# Mutating an antibody Fv against a Pseudonocardia DUF4258 domain-containing protein

Target, the DUF4258 domain-containing protein (residues unprefixed): MISYDGGVRLTRSARKHGLTADEVRRVLDAPLRSVRQPSAHGEVVLHIGVTDRRDLVEVVVAPGDPPVVLHAMRLRPANYPHLTGVTSHGEPARKG

Starting Fv (H: for heavy, L: for light, each numbered sequentially): VH: EVQLVESGGGLVQPGGSLRLSCAASGYTSSVAITNWVRQAPGKGLEWMGWILTVFSRQIYADSVKGRFTFSLDTSKSTAYLQMNSLRAEDTAVYYCAREVMENYYSYWGQGTLVTVSS VL: DIQMTQSPSSLSASVGDRVTITCKASQNVDNRLAWYQQKPGKAPKALIYSASTLQSGVPYRFSGSGSGTDFTLTISSLQPEDFATYYCQQLSLPPDTFGQGTKVEIK

Backbone model:
Amino acid sequence: MISYDGGVRLTRSARKHGLTADEVRRVLDAPLRSVRQPSAHGEVVLHIGVTDRRDLVEVVVAPGDPPVVLHAMRLRPANYPHLTGVTSHGEPARKG
Amino acid sequence: EVQLVESGGGLVQPGGSLRLSCAASGYTSSVAITNWVRQAPGKGLEWMGWILTVFSRQIYADSVKGRFTFSLDTSKSTAYLQMNSLRAEDTAVYYCAREVMENYYSYWGQGTLVTVSS
Amino acid sequence: DIQMTQSPSSLSASVGDRVTITCKASQNVDNRLAWYQQKPGKAPKALIYSASTLQSGVPYRFSGSGSGTDFTLTISSLQPEDFATYYCQQLSLPPDTFGQGTKVEIK
């Protein structure tokens, strides 16, 4: 379980897709899934959550002090597999 | 295809409690939302809230918040509605309806009648 | 809460008639609107989702249009099996309010 008790910084890019800061914070507080991924920013964490409007969303966080929200948007189809068979530790499905 | 079957309805006195079940069969491995909807005799549809299947996230309508509780048993593909402190105005047919990523209720159960009467 | 107002509350129409039912939201719901048909003693059945997308297996005489606050369900040529009550529902912002219903009688 990954916690951001000290808060996060939202980039301008992270704000472009219509999610409010409160929606982003709620996803980060209680994600459905969290998956560690390599990126140009080192290892990032992909968090998948659901909003009160029932939108599945993804929030990508890069390491930092404070950690940085790189993107926050509707869940892209390429990431749907993370919701099926993904463990609570964010590991991929055992078959895949 | 998903099939939903409600059960647990019946006659109960005011102040009593009742637990409804919504058993799902068919393809149930995807993330989905179970909605609870009721319909009083001769009246329209009233949304009561939803629970996200597999992940215990839920929202309640104000009319039932505090008295009704949604829960899940994912091993049985079943959602539950616990109703407490029942009142005459809770008399209705109770439906579960399932939403799969498209923001509409694509599957509905047949409904189960709850009658609250002395 | 978003209020959903259907018009008319009821109507009578003959087989073959074009029937139009409207649904007005008290605030913008984008295209997050669904239409349901309910026959007496039965559960509701989805007809239209996302304002205008026809659910699989629903006859093509049903269509939906609109966005934002004003929505329309149209039955292009009413059939005897279409007598029912029709409900709109917004799914933009909880509570997921239904319209009060429109009863369509064949006459």

All structures and effects described here were computed, not measured.

## Round 1: H:L52F and L:R32Y

The predicted effect of H:L52F with L:R32Y on binding was unfavorable. H:L52 had rested against L32 and V50, while L:R32 had a salt bridge to D55 and a hydrogen bond to the R53 backbone. The variant could not be placed reliably, leaving the cause open, and the starting Fv remained the parent sequence.

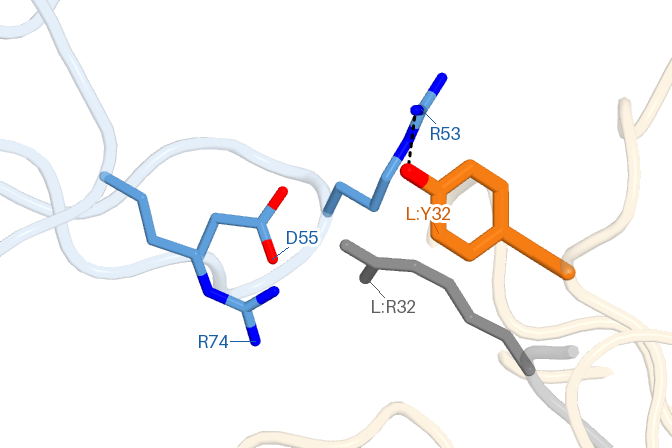
L:R32Y near R53, D55 and R74, with the old side chain gray, the new one orange and target residues blue. In every panel, a dashed line is a polar contact in that particular model; the text follows the consensus of the predictions, so the two can differ.

## Round 2: H:V31I and L:L91Y

With H:V31I and L:L91Y, the modelled grip tightened, and both were kept. In CDR-H1, valine had contacted L83, whereas isoleucine also reached L56 and T84. In CDR-L3, leucine had leaned on R54, while tyrosine only grazed R53 and R54. Better hydrophobic coverage by isoleucine seemed a plausible explanation, though neither mutation was tested alone.

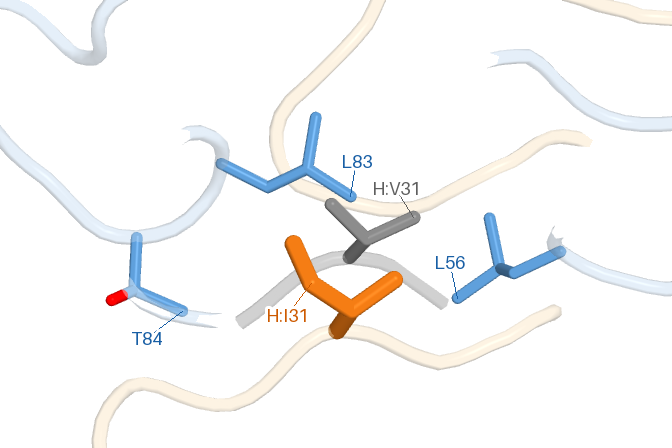
H:V31I with target L56, L83 and T84.

## Round 3: H:V54N and H:Y104R

H:V54N plus H:Y104R was expected to increase binding, and both joined the parent sequence. H:Y104 in CDR-H3 had no stable partner, but arginine hydrogen-bonded to the backbone of R53 and R54, perhaps outweighing repulsion from R54. H:N54 gave up valine's faint contact with L83, and H:E102 replaced H:M101 against Y80.

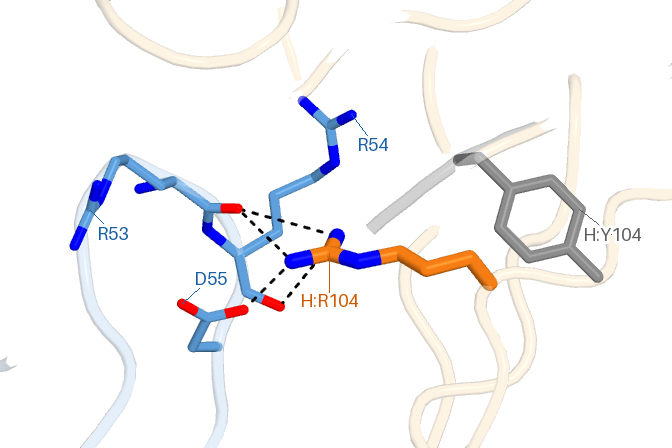
H:Y104R near R53, R54 and D55, with the old binder superimposed on the new pose.

## Round 4: H:L52M and L:S92D

Once H:L52M and L:S92D were introduced, the predicted interaction weakened, so both were dropped. Methionine retained L32 and V50, and aspartate turned a marginal R53 contact into a salt bridge. H:R57 traded A30 and L32 for a salt bridge to D52. These contacts did not clearly explain the decline.

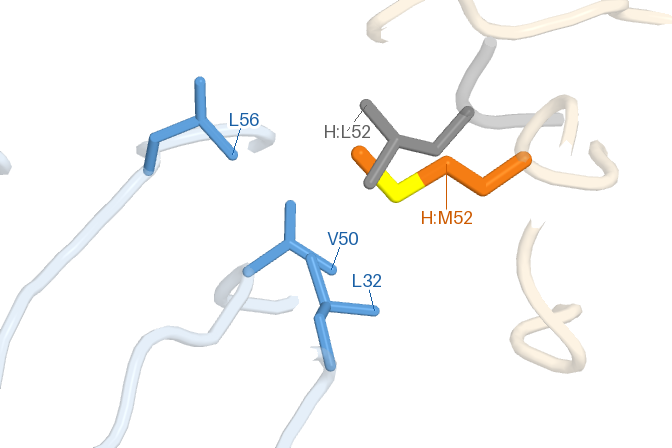
H:L52M with target L32, V50 and L56.

## Round 5: H:F55V and H:E102L

Applied to the parent sequence, H:F55V and H:E102L disfavored modelled binding and were discarded. H:F55 in CDR-H2 had spanned L32 and L83; valine met A30 and L32 in a shifted pose. H:L102 lost Y80 and only brushed R54 and L56. H:W50 also came away from V50 and R54, so reduced packing may have been the cost.

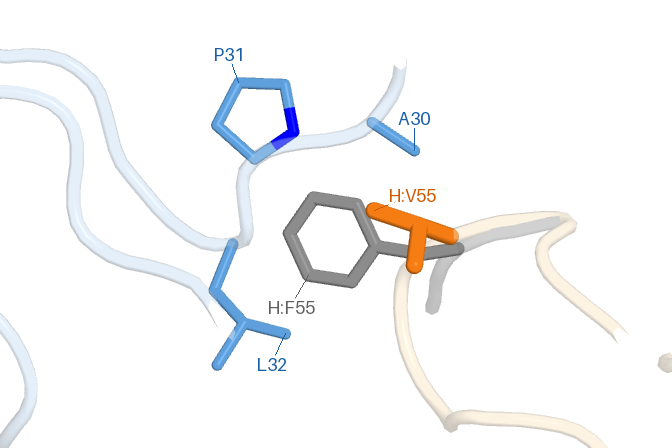
H:F55V near A30, P31 and L32, with the old binder superimposed on the new pose.

## Round 6: H:F55L and H:R57K

The computed effect of H:F55L with H:R57K was strongly detrimental, and neither was kept. Leucine held neither L32 nor L83. Lysine paired with D52 but lacked arginine's hydrogen bond to the A30 backbone and its contacts with L32 and V50. The pose moved, apparently loosening CDR-H2 from this hydrophobic surface.

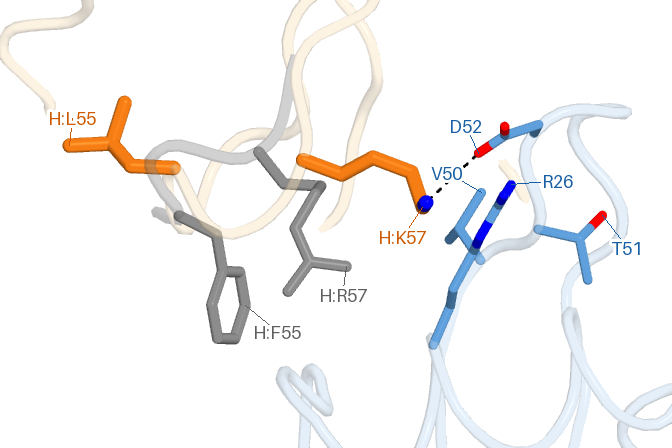
H:R57K and H:F55L with R26, V50, T51 and D52, the old binder overlaid on the new pose.

## Round 7: H:E102S and L:Y91L

H:E102S with the reversion L:Y91L came out as unfavorable for predicted binding and was set aside. Leucine regained R54 and added a hydrogen bond through its own backbone. However, serine lost Y80, the pose changed, and H:R104 lost its bond to the R54 backbone, which together may have outweighed the gain.

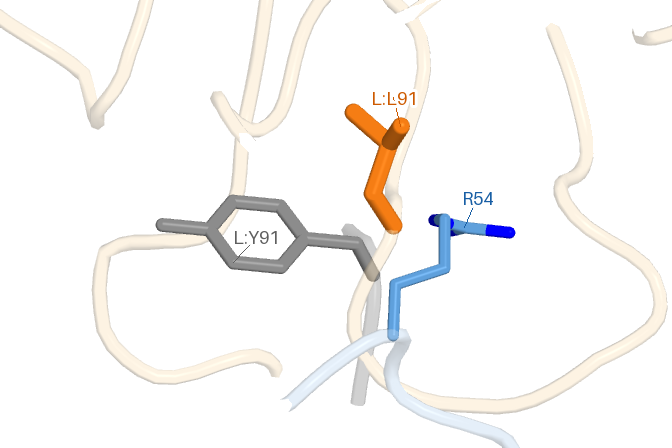
L:Y91L beside target R54.

## Round 8: H:R57G and H:R104I

The H:R57G and H:R104I variant's predicted grip was far looser, so the parent sequence stood. No reliable pose emerged. Both arginines had hydrogen-bonded to the target backbone, a side-chain role that neither glycine nor isoleucine can fill, and that loss probably contributed.

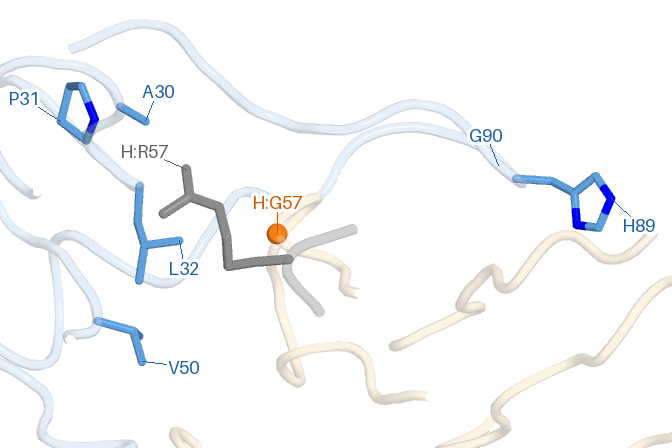
H:R57G with target A30, P31, L32, V50, H89 and G90.

## Round 9: H:R57K and H:R104K

With H:R57K and H:R104K, binding was expected to decrease, and the arginines stayed. H:K57 kept only V50. H:K104 retained the R54 backbone bond and paired with D55 but lost R53, while H:E102 left Y80. Since charge was conserved, arginine's reach and broader hydrogen bonding likely mattered at one or both sites.

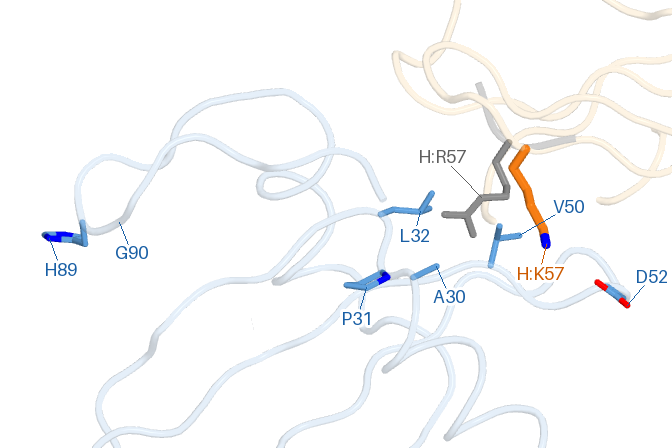
H:R57K with target A30, P31, L32, V50, D52, H89 and G90.

## Round 10: H:F55L and L:D96N

After H:F55L and L:D96N, the modelled interaction persisted at about the same strength, and the parent sequence was retained. Leucine again found no lasting partner, and the salt bridge from L:D96 to R54 became a hydrogen bond. The pose rearranged, with H:N35 bonding to R54 and H:N54 meeting L32, which may have compensated.

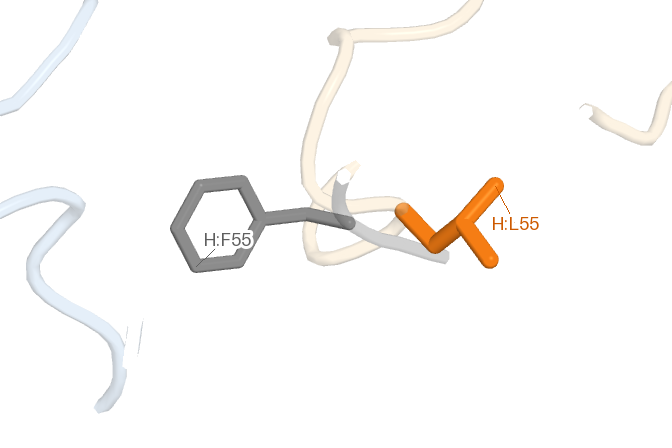
H:F55L with the old binder overlaid on the new pose and no target residue near enough to draw.

## Round 11: H:W50L and L:S92T

H:W50L with L:S92T heavily disfavored predicted binding and was rejected. The tryptophan had covered V50, D52 and R54, whereas L:S92 hardly reached R53. Losing the broad indole ring was the likelier cause, but there was no trustworthy pose to check.

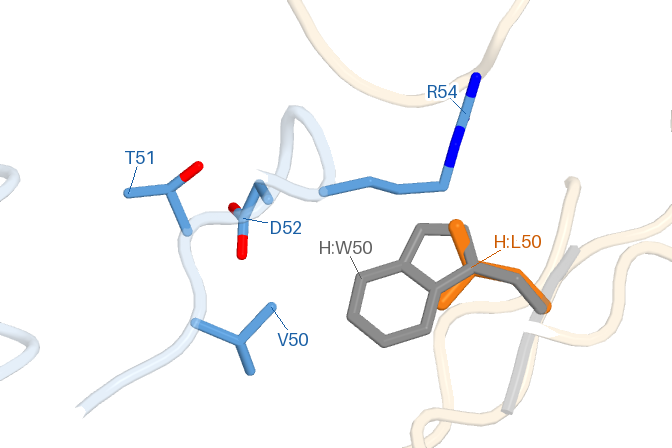
H:W50L near V50, T51, D52 and R54, with the variant placed on the parent's pose.

## Round 12: H:N35Q and L:R32Q

The effect of H:N35Q and L:R32Q on computed binding was detrimental, so neither advanced. H:Q35 turned a glancing R54 contact into a hydrogen bond. L:Q32 removed a positive charge near R53 and R74, but surrendered the D55 salt bridge and only skimmed all three. Relieving repulsion apparently did not repay the lost contacts.

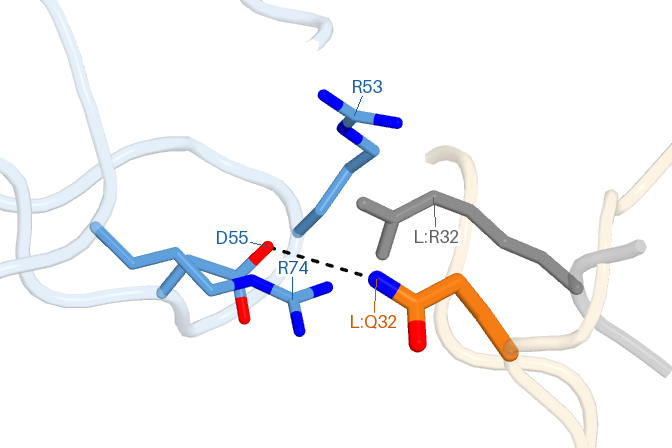
L:R32Q with target R53, D55 and R74.

## Round 13: H:M101L and L:S52T

The prediction for H:M101L with L:S52T showed essentially no effect on binding, and the parent sequence stayed. Leucine kept methionine's L56 contact and added R54, while a pose shift cost some CDR-H2 contacts. In CDR-L2, neither L:S52 nor L:T52 engaged the target consistently.

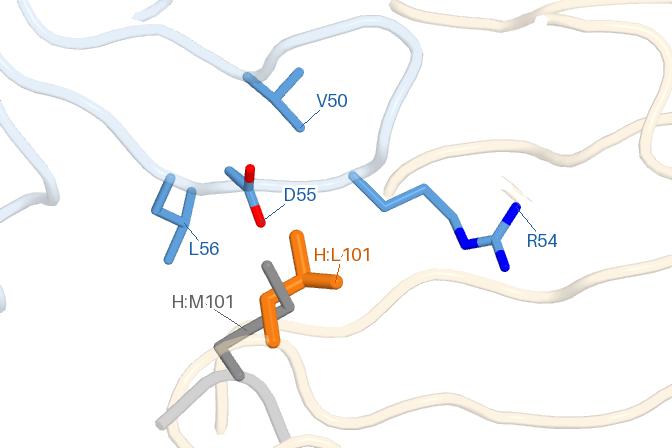
H:M101L with target V50, R54, D55 and L56.

## Round 14: H:L52Q and H:S56A

H:L52Q and H:S56A left the modelled grip much looser and were dropped. H:S56 had no regular partner, but H:L52 had sat against L32 and V50. A polar amide probably suited those hydrophobic strand residues poorly, although the variant's placement was too uncertain to tell.

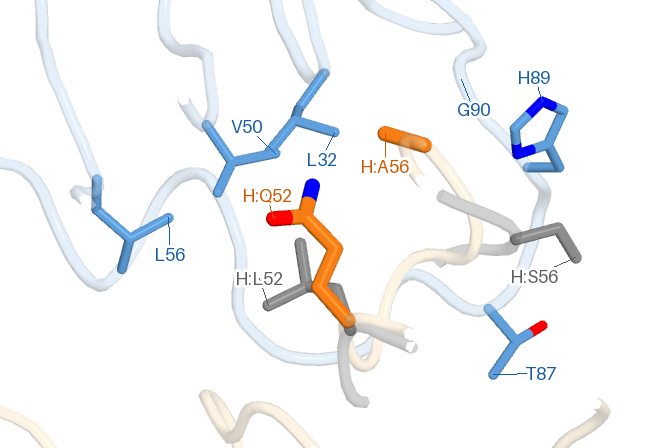
H:L52Q and H:S56A with L32, V50, L56, T87, H89 and G90, the variant placed on the parent's pose.

## Round 15: L:R32Y and L:S92N

L:R32Y with L:S92N was expected to increase binding, and this became the parent sequence. Tyrosine lay against R53 and D55 and hydrogen-bonded to D55 and R74, without arginine's charge repulsion. Asparagine bonded to R53, which serine had scarcely reached, and L:Y91 settled onto R54 as the pose adjusted. Neutral groups able to form these bonds seemed to suit this mixed-charge patch. That cast suspicion on H:L52F in round 1, though the backgrounds differed.

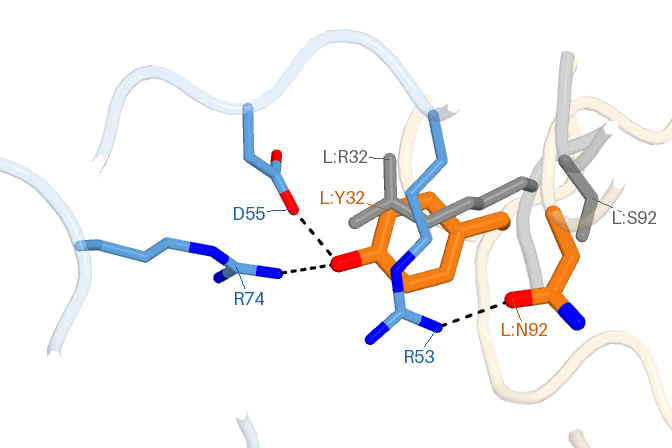
L:R32Y and L:S92N with target R53, D55 and R74.

## Round 16: H:S29E and H:E99G

Once H:S29E and H:E99G went in, the predicted interaction weakened sharply, and both were discarded. H:S29 had only grazed Y80, whereas H:E99 in CDR-H3 had a salt bridge to R54. Removing that carboxylate was the more plausible cause, but no dependable structure was obtained.

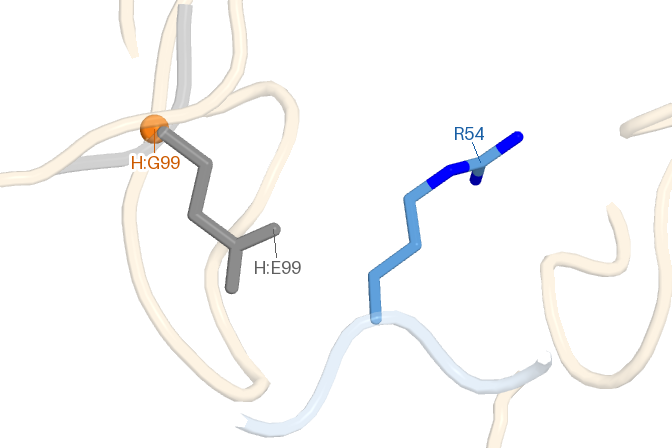
H:E99G beside target R54.

## Round 17: H:I33T and H:R57K

Applied to the parent sequence, H:I33T and H:R57K disfavored computed binding and were not kept. Threonine still contacted R54, and lysine preserved the V50 contact and D52 salt bridge, so local contacts explained little. The shifted pose may have mattered: despite heavy-chain gains, L:D30 lost its R53 salt bridge, and L:Y32 and L:Y91 lost packing against D55 and R54, respectively.

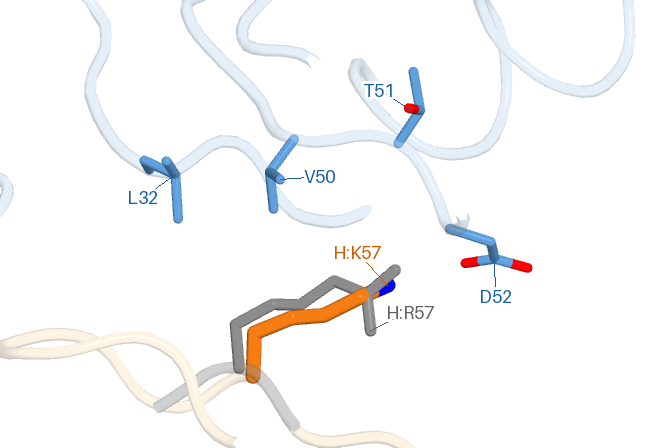
H:R57K with target L32, V50, T51 and D52.

## The resulting Fv

The best design came from round 15 and carried H:V31I, H:V54N, H:Y104R, L:R32Y, L:L91Y and L:S92N. Its predicted binding was far better than the starting Fv's, with a confidently modelled interface.

Final sequence: VH: EVQLVESGGGLVQPGGSLRLSCAASGYTSSIAITNWVRQAPGKGLEWMGWILTNFSRQIYADSVKGRFTFSLDTSKSTAYLQMNSLRAEDTAVYYCAREVMENRYSYWGQGTLVTVSS VL: DIQMTQSPSSLSASVGDRVTITCKASQNVDNYLAWYQQKPGKAPKALIYSASTLQSGVPYRFSGSGSGTDFTLTISSLQPEDFATYYCQQYNLPPDTFGQGTKVEIK

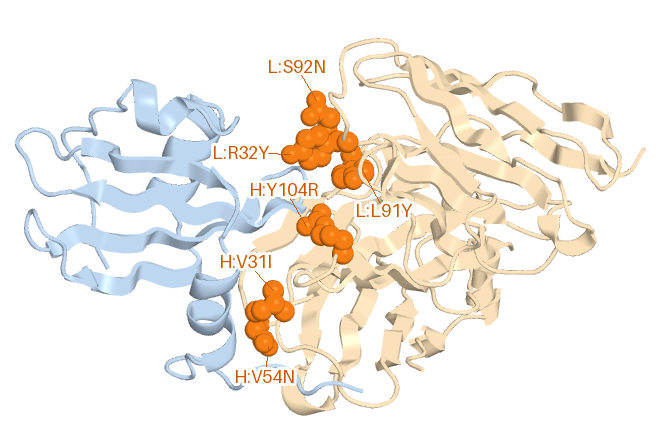
The whole final complex, with the target pale blue, the binder pale orange and mutated side chains as orange spheres.

## What this target wants

The predictions favored hydrophobic coverage of L32, V50, L56, Y80 and L83, using aromatics at H:W50 and H:F55 and aliphatic side chains at H:I31, H:L52 and H:M101, where leucine was also tolerated.

Around R54, they favored an acid at H:E99 and a backbone-binding arginine at H:R104, while the charge of L:D96 looked more dispensable. The R53, D55 and R74 patch suited neutral hydrogen bonding from L:Y32 and L:N92 alongside acidic L:D30. H:R57 served V50 and D52, and H:E102 engaged Y80.

Because mutations came in pairs, these assignments remain inferences. The predictions argued against shrinking H:W50, replacing H:L52, H:E99 or H:E102, and treating lysine as equivalent to arginine. They also warned against trusting a new salt bridge or hydrogen bond without checking what was lost elsewhere.